Target, a mannose-binding lectin from Aspergillus: MPTTTTNPPHGGPGGSPFNTPHNKPIRAIRTWTGPKTDDHVSVIKGLEVFWDDDDTGIAHFVVGTRRGEQDTIEFDHGEVIIEMSIWAGSRVDSIHIRTESGHTFDAGGASGTCYAQEKLGNGILYGFLGRSGEDVDALGTYFHV

Starting 63-residue minibinder: RDPYDGDDPFYVLKPGASPEIIDRALDHYRRQYPGFDVTLEEPPEDETDPDYRDAQRILVRRR

Here is the predicted structure of the unmutated complex.
């Protein structure tokens, strides 16, 4: 297994735990965003992760629900993430990513507290950990070192 | 509601994955998720998304 560094999850205590370390880099992330119950502000409802792994028989992984507006970022091989932030309160509200090559991703709403991912290792994202249910309740990250 | 509109995490297998690949994947995720029920499942009949409708999935359910 590759060596990774972990950014602790932030968000709420709802849902069930998940932990997605894989032995390959993430090549794409997809989010579904939509409002919380009784709220006009979007949160992350679902998160999908794609690995470039033709030999394992597993193509991707899903947490939360596949409902709402869909957004996707695809990374080139070896593309370095230089900035990643997760906003969270009782749920994960939004995700921001910027790469060294200038690729950016922004999904979700403006609520919550900003948690900059301080441990980016060599900039290669390997996985996520957190909690999920109808929404993504909490989210942390694994980066390669 | 849709009984497969569940919120358990799941991994999507490539279509046509061999029994050997499936067994290896189940063993792997059972080790990653001790204390969870890790099961092979068919896509629900109402699944319409082509990324999912022809692929089995491995679901991770809390015991």
């Amino acid at each position: 297994m590759p060596t990774t560094t972990t950014n602790p999850p932030h968000g709420g205590p709802g849902g069930s735990p998940f932990n997605t370390p894989h032995n390959k880099p993430i090549r794409a992330i997809r989010t579904w965003t939509g409002p919380k119950t009784d709220d006009h502000v979007s949160v992350i409802k679902g998160l999908e992760v794609f690995w470039d792994d033709d030999d394992t028989g597993i193509a991707h992984f899903v947490v939360g629900t596949r409902r709402g507006e869909q957004d996707t970022i695809e990374f080139d091989h070896g593309e370095v993430i230089i900035e990643m932030s997760i906003w969270a309160g009782s749920r994960v509200d939004s995700i921001h990513i910027r790469t060294e090559s200038g690729h950016t991703f922004d999904a979700g709403g403006a609520s919550g507290t900003c948690y900059a991912q301080e441990k980016l290792g060599n900039g290669i994202l390997y996985g996520f950990l957190g909690r999920s249910g109808e929404d993504v309740d909490a989210l942390g990250t694994y980066f390669h070192v | 509601r849709d009984p497969y509109d569940g919120d358990d995490p799941f991994y999507v297998l490539k279509p046509g994955a061999s029994p050997e690949i499936i067994d290896r994947a189940l063993d792997h995720y059972r080790r990653q998720y001790p204390g969870f029920d890790v099961t092979l499942e068919e896509p629900p009949e109402d699944e319409t998304d082509p990324d999912y409708r022809d692929a089995q999935r491995i679901l991770v359910r809390r015991r």

The site lay along an exposed target strand, Ala59 to Val63, with loops around it. The binder's first strand paired with it through backbone hydrogen bonds from Phe10 and Val12. Binder Pro9, Tyr11, Leu13 and Tyr29 covered a hydrophobic patch formed by the target's Ile58, Phe61 and Val63, while an acidic binder loop reached the target's Arg30 and Arg66.

All structures and binding effects here were computed, and none was measured. Substitutions always refer to the binder, and each mutant was built on and compared with the current lead, initially the starting design.

## Mutant 1: Tyr29Phe

Tyr29, in the binder's first helix, rested against the target's Ile58. Removing its hydroxyl was predicted to disfavor binding, and no reliable complex emerged. Phenylalanine keeps the ring, so the original contact does not explain the loss.

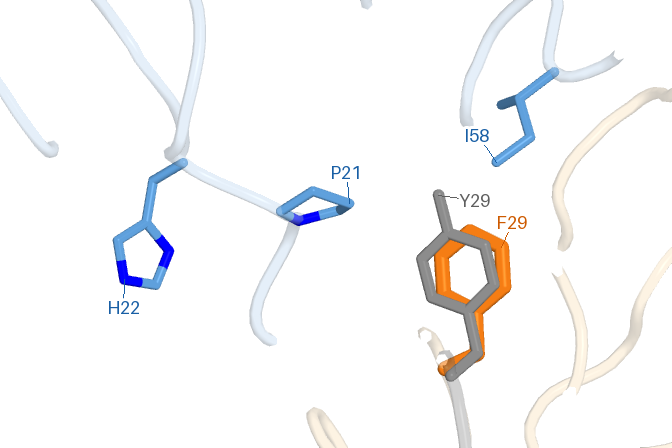
Tyr29Phe near target Pro21, His22 and Ile58, with the old side chain gray, the new one orange and target residues blue. Only one of the repeated predictions is pictured each time, with dashes for its possible hydrogen bonds; the description keeps to bonds found in a majority of the models.

## Mutant 2: Phe10Leu/Leu13Phe/Glu47Asp

Phe10 paired with and lay against the target's Val62, Leu13 touched its Ile58, and Glu47 formed a salt bridge with its Arg66. Relative to the current lead, the combination reduced predicted binding and left the placement uncertain. A shorter acid might struggle to reach the arginine, but either hydrophobic swap could also be responsible.

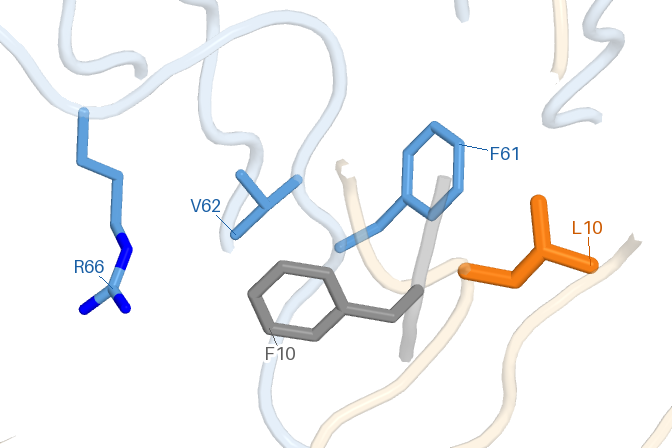
Phe10Leu laid onto the earlier design's pose, beside target Phe61, Val62 and Arg66.

## Mutant 3: Asp7Tyr/Leu13Gln/Tyr52Phe

Asp7 sat against the target's Gly133 and Leu13 against its Ile58. Tyr52 hydrogen-bonded to the target's Glu48 and touched its His60, Val62 and Arg66. With these substitutions, the binder was expected to bind less strongly, and it could not be positioned with confidence. Polar glutamine is a poor partner for isoleucine, though its effect was not isolated.

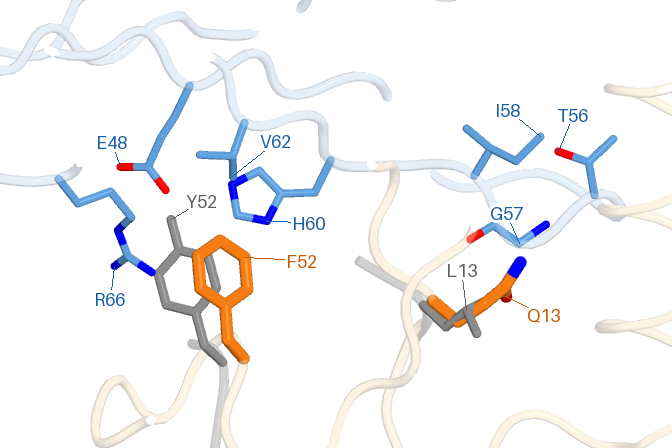
Tyr52Phe and Leu13Gln, with target Glu48, Ile58, His60 and Arg66.

## Mutant 4: Leu13Trp

Leu13, at the end of the pairing strand, contacted the target's Ile58. Tryptophan here disfavored binding in the prediction, leaving no dependable binding mode. It is also hydrophobic, so its bulk or shape was the likelier problem.

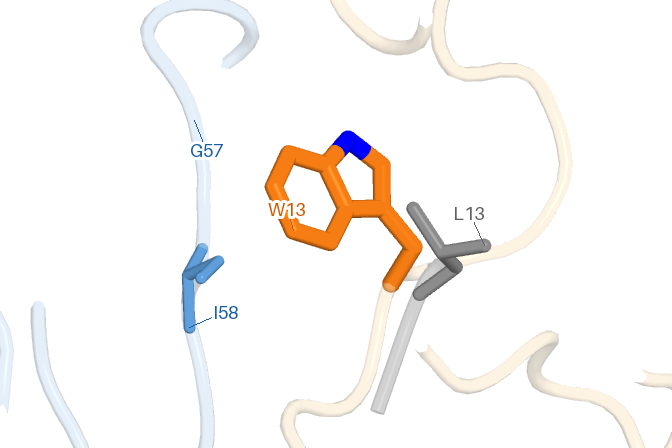
Leu13Trp beside target Gly57 and Ile58.

## Mutant 5: Phe10Tyr

Phe10 met the target's Val62 with both backbone and ring. Tyrosine did essentially nothing to predicted binding. Both interactions survived, and binder Lys14 picked up a contact with the target's Ala59. The added hydroxyl apparently neither found a partner nor got in the way.

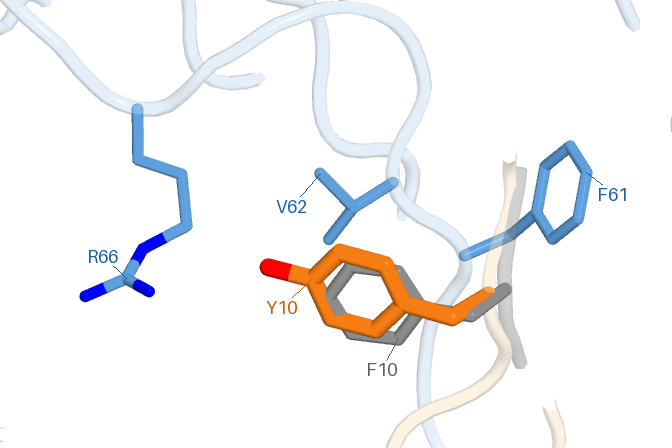
Phe10Tyr with target Phe61, Val62 and Arg66.

## Mutant 6: Asp7Asn

Asp7, in the loop before the pairing strand, touched the target's Gly133. Bearing asparagine, the binder was predicted to bind more strongly, and this became the current lead. Asn7 hydrogen-bonded to the target's Thr65. That bond may have helped, as may removing a negative charge near the target's Glu134.

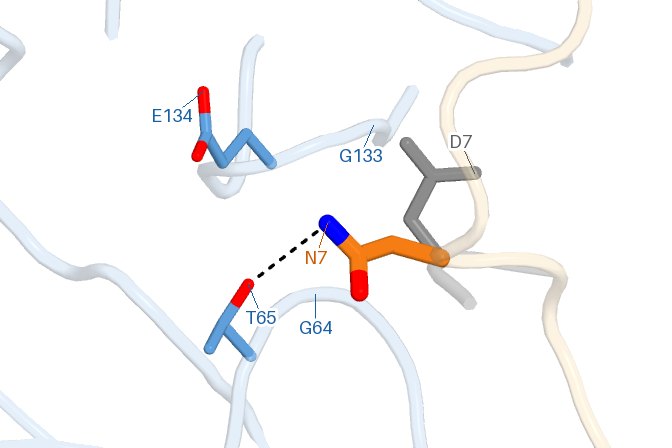
Asp7Asn among target Gly64, Thr65, Gly133 and Glu134.

## Mutant 7: Asn7Ala/Ile21Leu/Tyr33Ile

Asn7 bonded to the target's Thr65, helical Ile21 grazed its Thr56 and Gly57, and Tyr33 hydrogen-bonded to the backbone of its Asn19. Together the substitutions strongly disfavored computed binding.

Ala7 touched the target's Gly133 and Leu21 settled closer against Thr56 and Gly57, but Ile33 made no lasting contact. Binder Gln32 also lost its bond to the target's Asn19 backbone. The missing hydrogen bonds plausibly outweighed the extra packing.

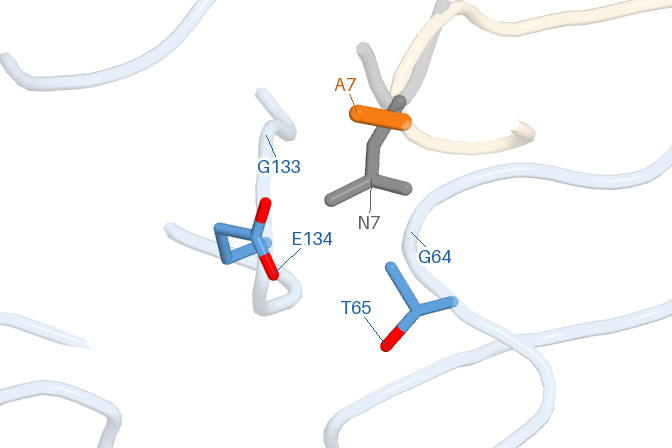
Asn7Ala with target Thr65, Gly133 and Glu134.

## Mutant 8: Leu13Gln/Tyr52Gln/Arg62Asn

Leu13 covered the target's Ile58, Tyr52 bonded to its Glu48 and lay across its His60, Val62 and Arg66, and binder Arg62 touched its Ser16. This variant sharply reduced predicted binding and gave no credible arrangement. Making two hydrophobic contact residues polar was a possible cause, although the individual costs are unknown.

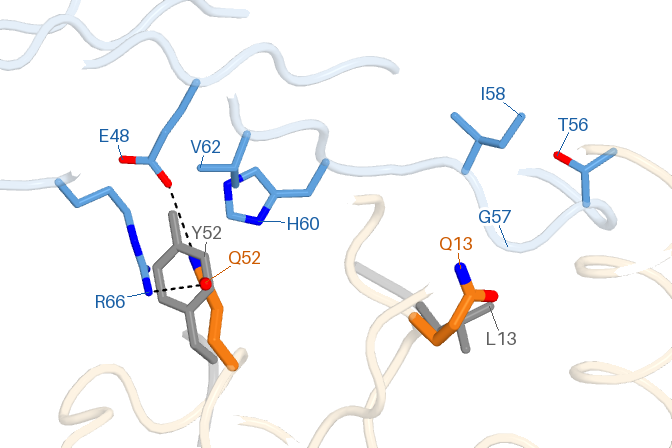
Tyr52Gln and Leu13Gln near target Glu48, Ile58, His60 and Val62.

## Mutant 9: Ile21Gly

Ile21 only brushed the target's Thr56 and Gly57. With glycine, the binder was expected to bind far less strongly. Gly21 made faint contact with the target's Asp55 and Thr56, and binder Ala25 now reached its Ile58. Such small changes hardly explain the drop. Glycine may instead have destabilized the helix or its packing within the binder.

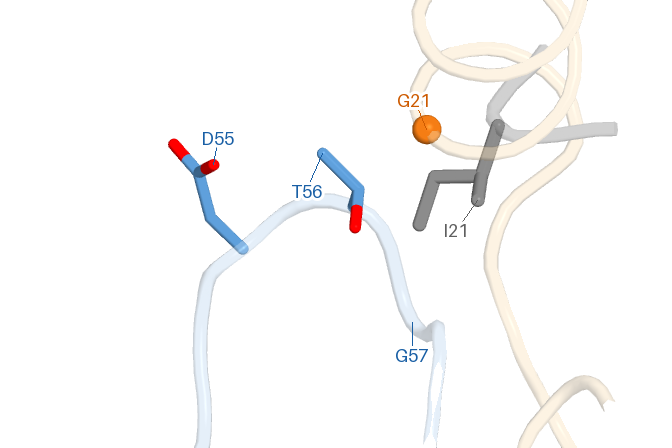
Ile21Gly opposite target Asp55, Thr56 and Gly57.

## Mutant 10: Pro9Phe

Pro9 lay on the target's Phe61 and Val63. Phenylalanine had a neutral influence on predicted binding. The ring kept those contacts and extended to the target's Pro17 and Phe18. However, binder Asn7 lost its bond to the target's Thr65, and binder Asp49 came near the like-charged target Glu48, so gains and losses may have canceled.

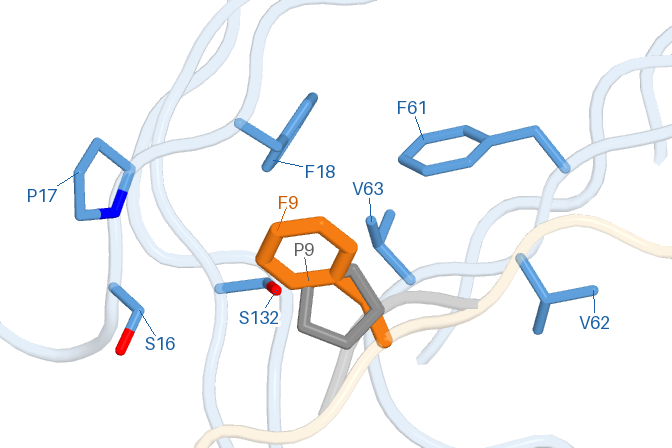
Pro9Phe with target Pro17, Phe18, Phe61 and Val63.

## Mutant 11: Val12Ala

Val12 made backbone bonds to the target's Ala59 and His60 and packed against the histidine. Alanine reduced modelled binding, even though all these contacts remained. Valine's larger surface and stronger preference for strands could account for the difference.

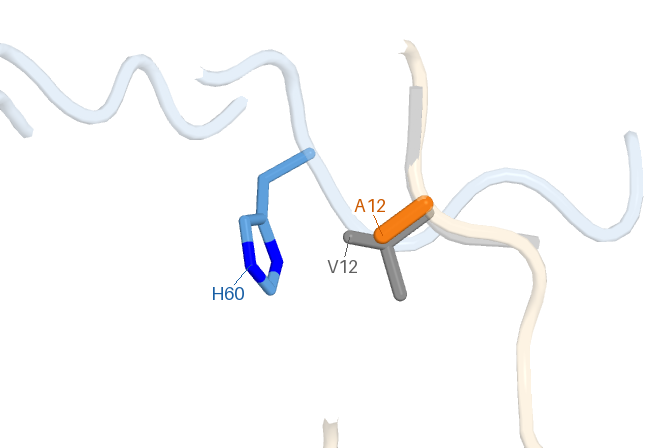
Val12Ala against target His60.

## Mutant 12: Tyr11Phe/Tyr29Phe/Phe36Leu

Tyr11 covered the target's Ile58 and Phe61, Tyr29 also touched Ile58, and Phe36 met the target's Pro17. Carrying all three substitutions, the binder was predicted to bind much less strongly and had no well-defined placement. Tyr29Phe had already been unfavorable alone, so this said little about the other two.

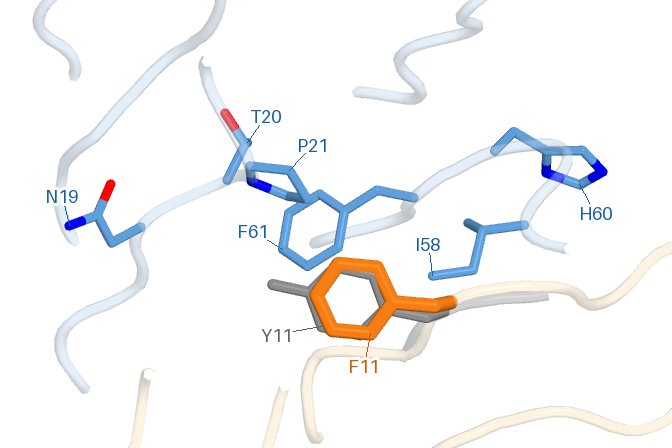
Tyr11Phe near target Asn19, Ile58 and Phe61.

## Mutant 13: Asn7Ala/Glu47Gln/Tyr52Gln

Asn7 bonded to the target's Thr65, Glu47 paired with its Arg66, and Tyr52 bridged its Glu48, His60, Val62 and Arg66. The set heavily disfavored predicted binding, with no trustworthy complex. Giving up both a charge and a ring around the target's Arg66 could have hurt, as could losing the Asn7 amide.

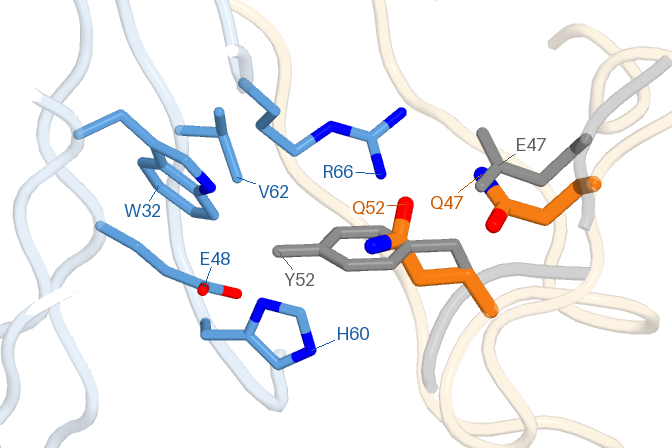
Tyr52Gln and Glu47Gln laid onto the earlier design's pose, with target Glu48, His60, Val62 and Arg66.

## Mutant 14: Tyr11Val/Lys14Thr/Glu47Gln

Tyr11 packed against the target's Ile58 and Phe61, and Glu47 paired with its Arg66. Lys14 formed a salt bridge with the target's Asp53, bonded to the backbones of its Asp54 and Gly57, and lay along Gly57 to Ala59. Computed binding fell steeply, and the binder's position was unresolved. An aromatic ring and two charges went at once, so no single cause could be assigned.

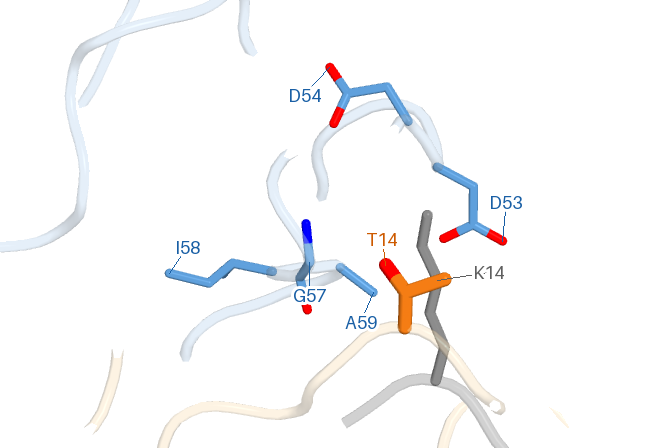
Lys14Thr with target Asp53, Asp54, Gly57 and Ala59.

## Mutant 15: Lys14Gln

Lys14, just past the pairing strand, held the target's Asp53, Asp54 and Gly57 through a salt bridge and hydrogen bonds. With glutamine, the binder was predicted to bind more strongly, and this became the current lead.

Gln14 kept the backbone bond to the target's Gly57 and touched its Asp53 and Ala59. Elsewhere, binder Tyr11 gained contact with the target's Pro21, while binder Leu13 came off its Ile58. These shifts do not clearly explain the gain, but the salt bridge appeared dispensable.

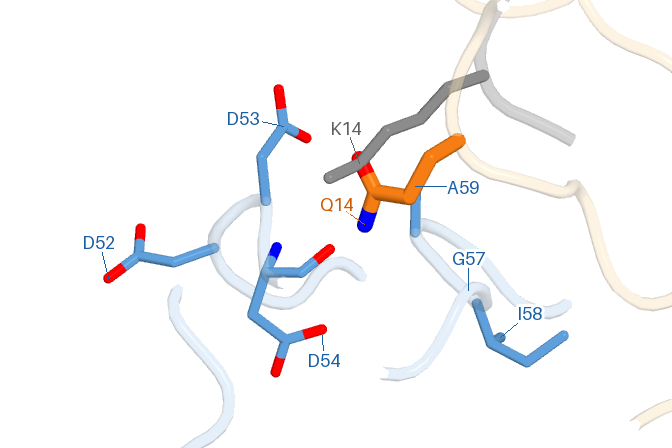
Lys14Gln beside target Asp53, Asp54, Gly57 and Ala59.

## Mutant 16: Phe10Glu/Ile21Arg/Phe36His

Phe10 paired with and covered the target's Val62, Ile21 skimmed its Asp55 to Gly57, and Phe36 touched its Ser16. These substitutions strongly disfavored binding in the model.

Arg21 gained packing and a hydrogen bond to the target's Asp55 backbone. Glu10 kept the strand pairing but lost the side-chain contact, His36 hardly reached the target, and binder Tyr33 let go of the target's Asn19. The new bond apparently could not offset these losses, and replacing Ile21 may itself have disturbed the fold.

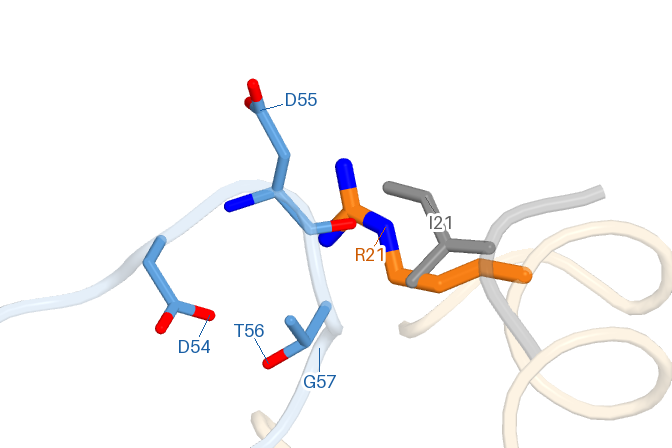
Ile21Arg facing target Asp54, Asp55, Thr56 and Gly57.

## Mutant 17: Arg62Val

Arg62, near the binder's C-terminus, hydrogen-bonded to the target's Ser16. Valine reduced predicted binding. It packed against the target's Ser16 and Pro17, but its side chain could not make that bond. Despite new contacts elsewhere, binder Tyr11, Val12 and Gln14 lost bonds to the backbones of target Asn19, Ala59 and Gly57, respectively, suggesting that the pairing strand had shifted.

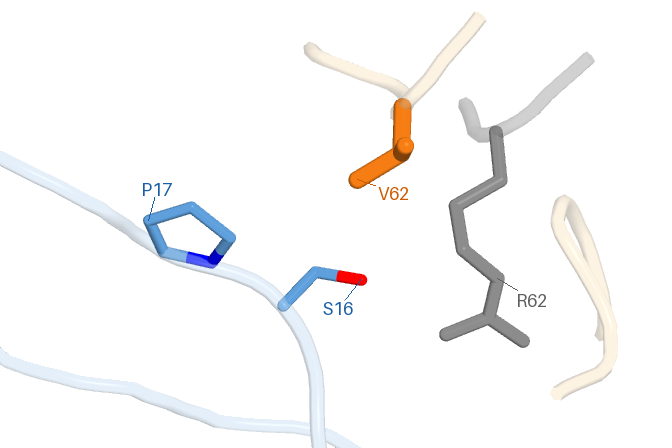
Arg62Val next to target Ser16 and Pro17.

## Mutant 18: Pro9Phe/Gln14Lys/Tyr52Leu

Pro9 sat on the target's Phe61 and Val63, Gln14 lay along its Asp53, Gly57 and Ala59, and Tyr52 bonded to its Glu48 while touching its Val62 and Arg66. Bearing this combination, the binder was expected to bind more strongly, and it became the current lead.

Phe9 extended to the target's Pro17 and Phe18, Lys14 restored the salt bridge to its Asp53, and Leu52 packed against its His60 and Arg66. Binder Asp49 gained a salt bridge to the target's Arg66. This sequence differed from the neutral mutant 10 only by Tyr52Leu, which indirectly suggests that leucine helped, at least alongside Phe9. Its smaller side chain may have let the acidic loop settle better.

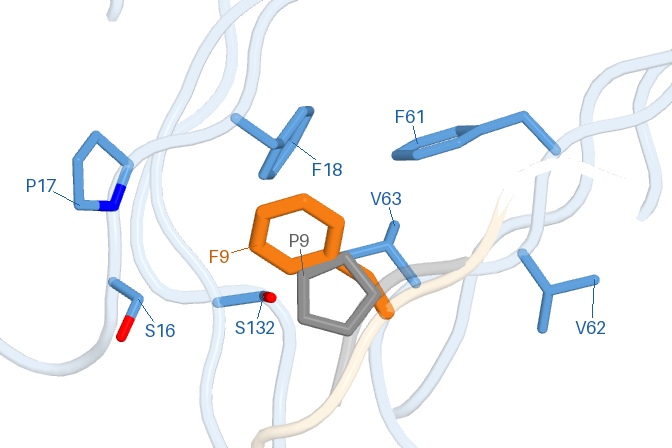
Pro9Phe surrounded by target Pro17, Phe18, Phe61 and Val63.

## Mutant 19: Tyr11Val

Tyr11 covered the target's Ile58 and Phe61 and hydrogen-bonded to its Asn19 backbone. Valine strongly disfavored predicted binding. It kept both hydrophobic contacts but lost the bond, and binder Phe9, Leu13 and Gln32 lost contacts with target Pro17, Ile58 and Asn19, respectively. New contacts from binder Asp8 did not compensate. Tyrosine's reach probably helped seat this whole region.

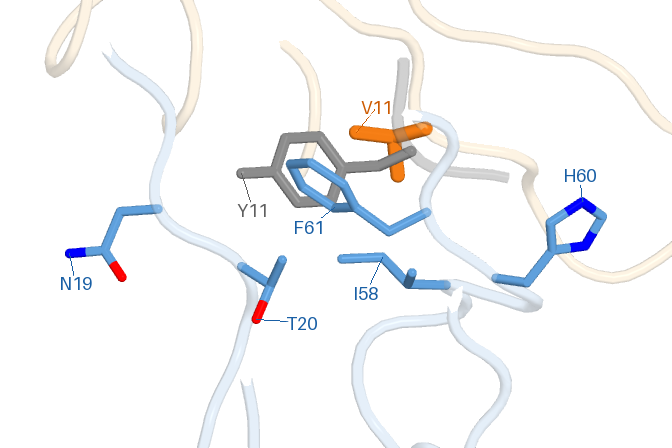
Tyr11Val with target Asn19, Ile58 and Phe61.

## What the predictions favor

The best design was mutant 18: RDPYDGNDFFYVLKPGASPEIIDRALDHYRRQYPGFDVTLEEPPEDETDPDLRDAQRILVRRR

It carried Asp7Asn/Pro9Phe/Tyr52Leu, with Lys14 restored. Its modelled interface was confident, and its predicted binding was far better than that of the starting design.

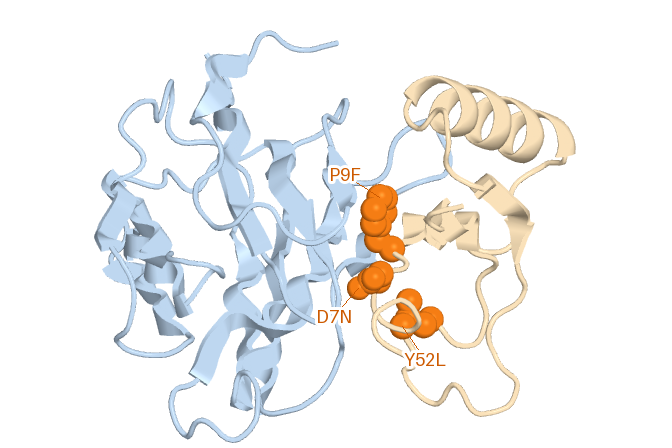
The final complex, with the target pale blue, the binder pale orange and side chains that differ from the start as orange spheres.

For this target, the predictions favor a binder strand paired along His60 to Val62 of the target, with hydrophobic side chains covering the neighboring patch. On the binder, that means proline or phenylalanine at position 9, phenylalanine or tyrosine at 10, tyrosine at 11 and 29, valine at 12 and leucine at 13. Binder Tyr11, Gln32 and Tyr33 supplied hydrogen bonds to the target's Asn19 backbone, and binder Arg62 supplied one to its Ser16.

Around that core, they favor neutral asparagine over aspartate at binder position 7, although its bond to the target's Thr65 was absent from the final model. Lysine or glutamine suited position 14, and leucine suited 52 alongside Phe9. Binder Glu47, Asp49 and Asp51 complemented the target's Arg30 and Arg66, but none was tested alone.

The predictions argue against shrinking binder positions 11 or 12, putting tryptophan at 13, removing the Tyr29 hydroxyl, or placing valine at 62. They also disfavor glycine at helical position 21, however little that residue touches the target. Glutamine at 13 or 52 is suspect, though it appeared only in combinations.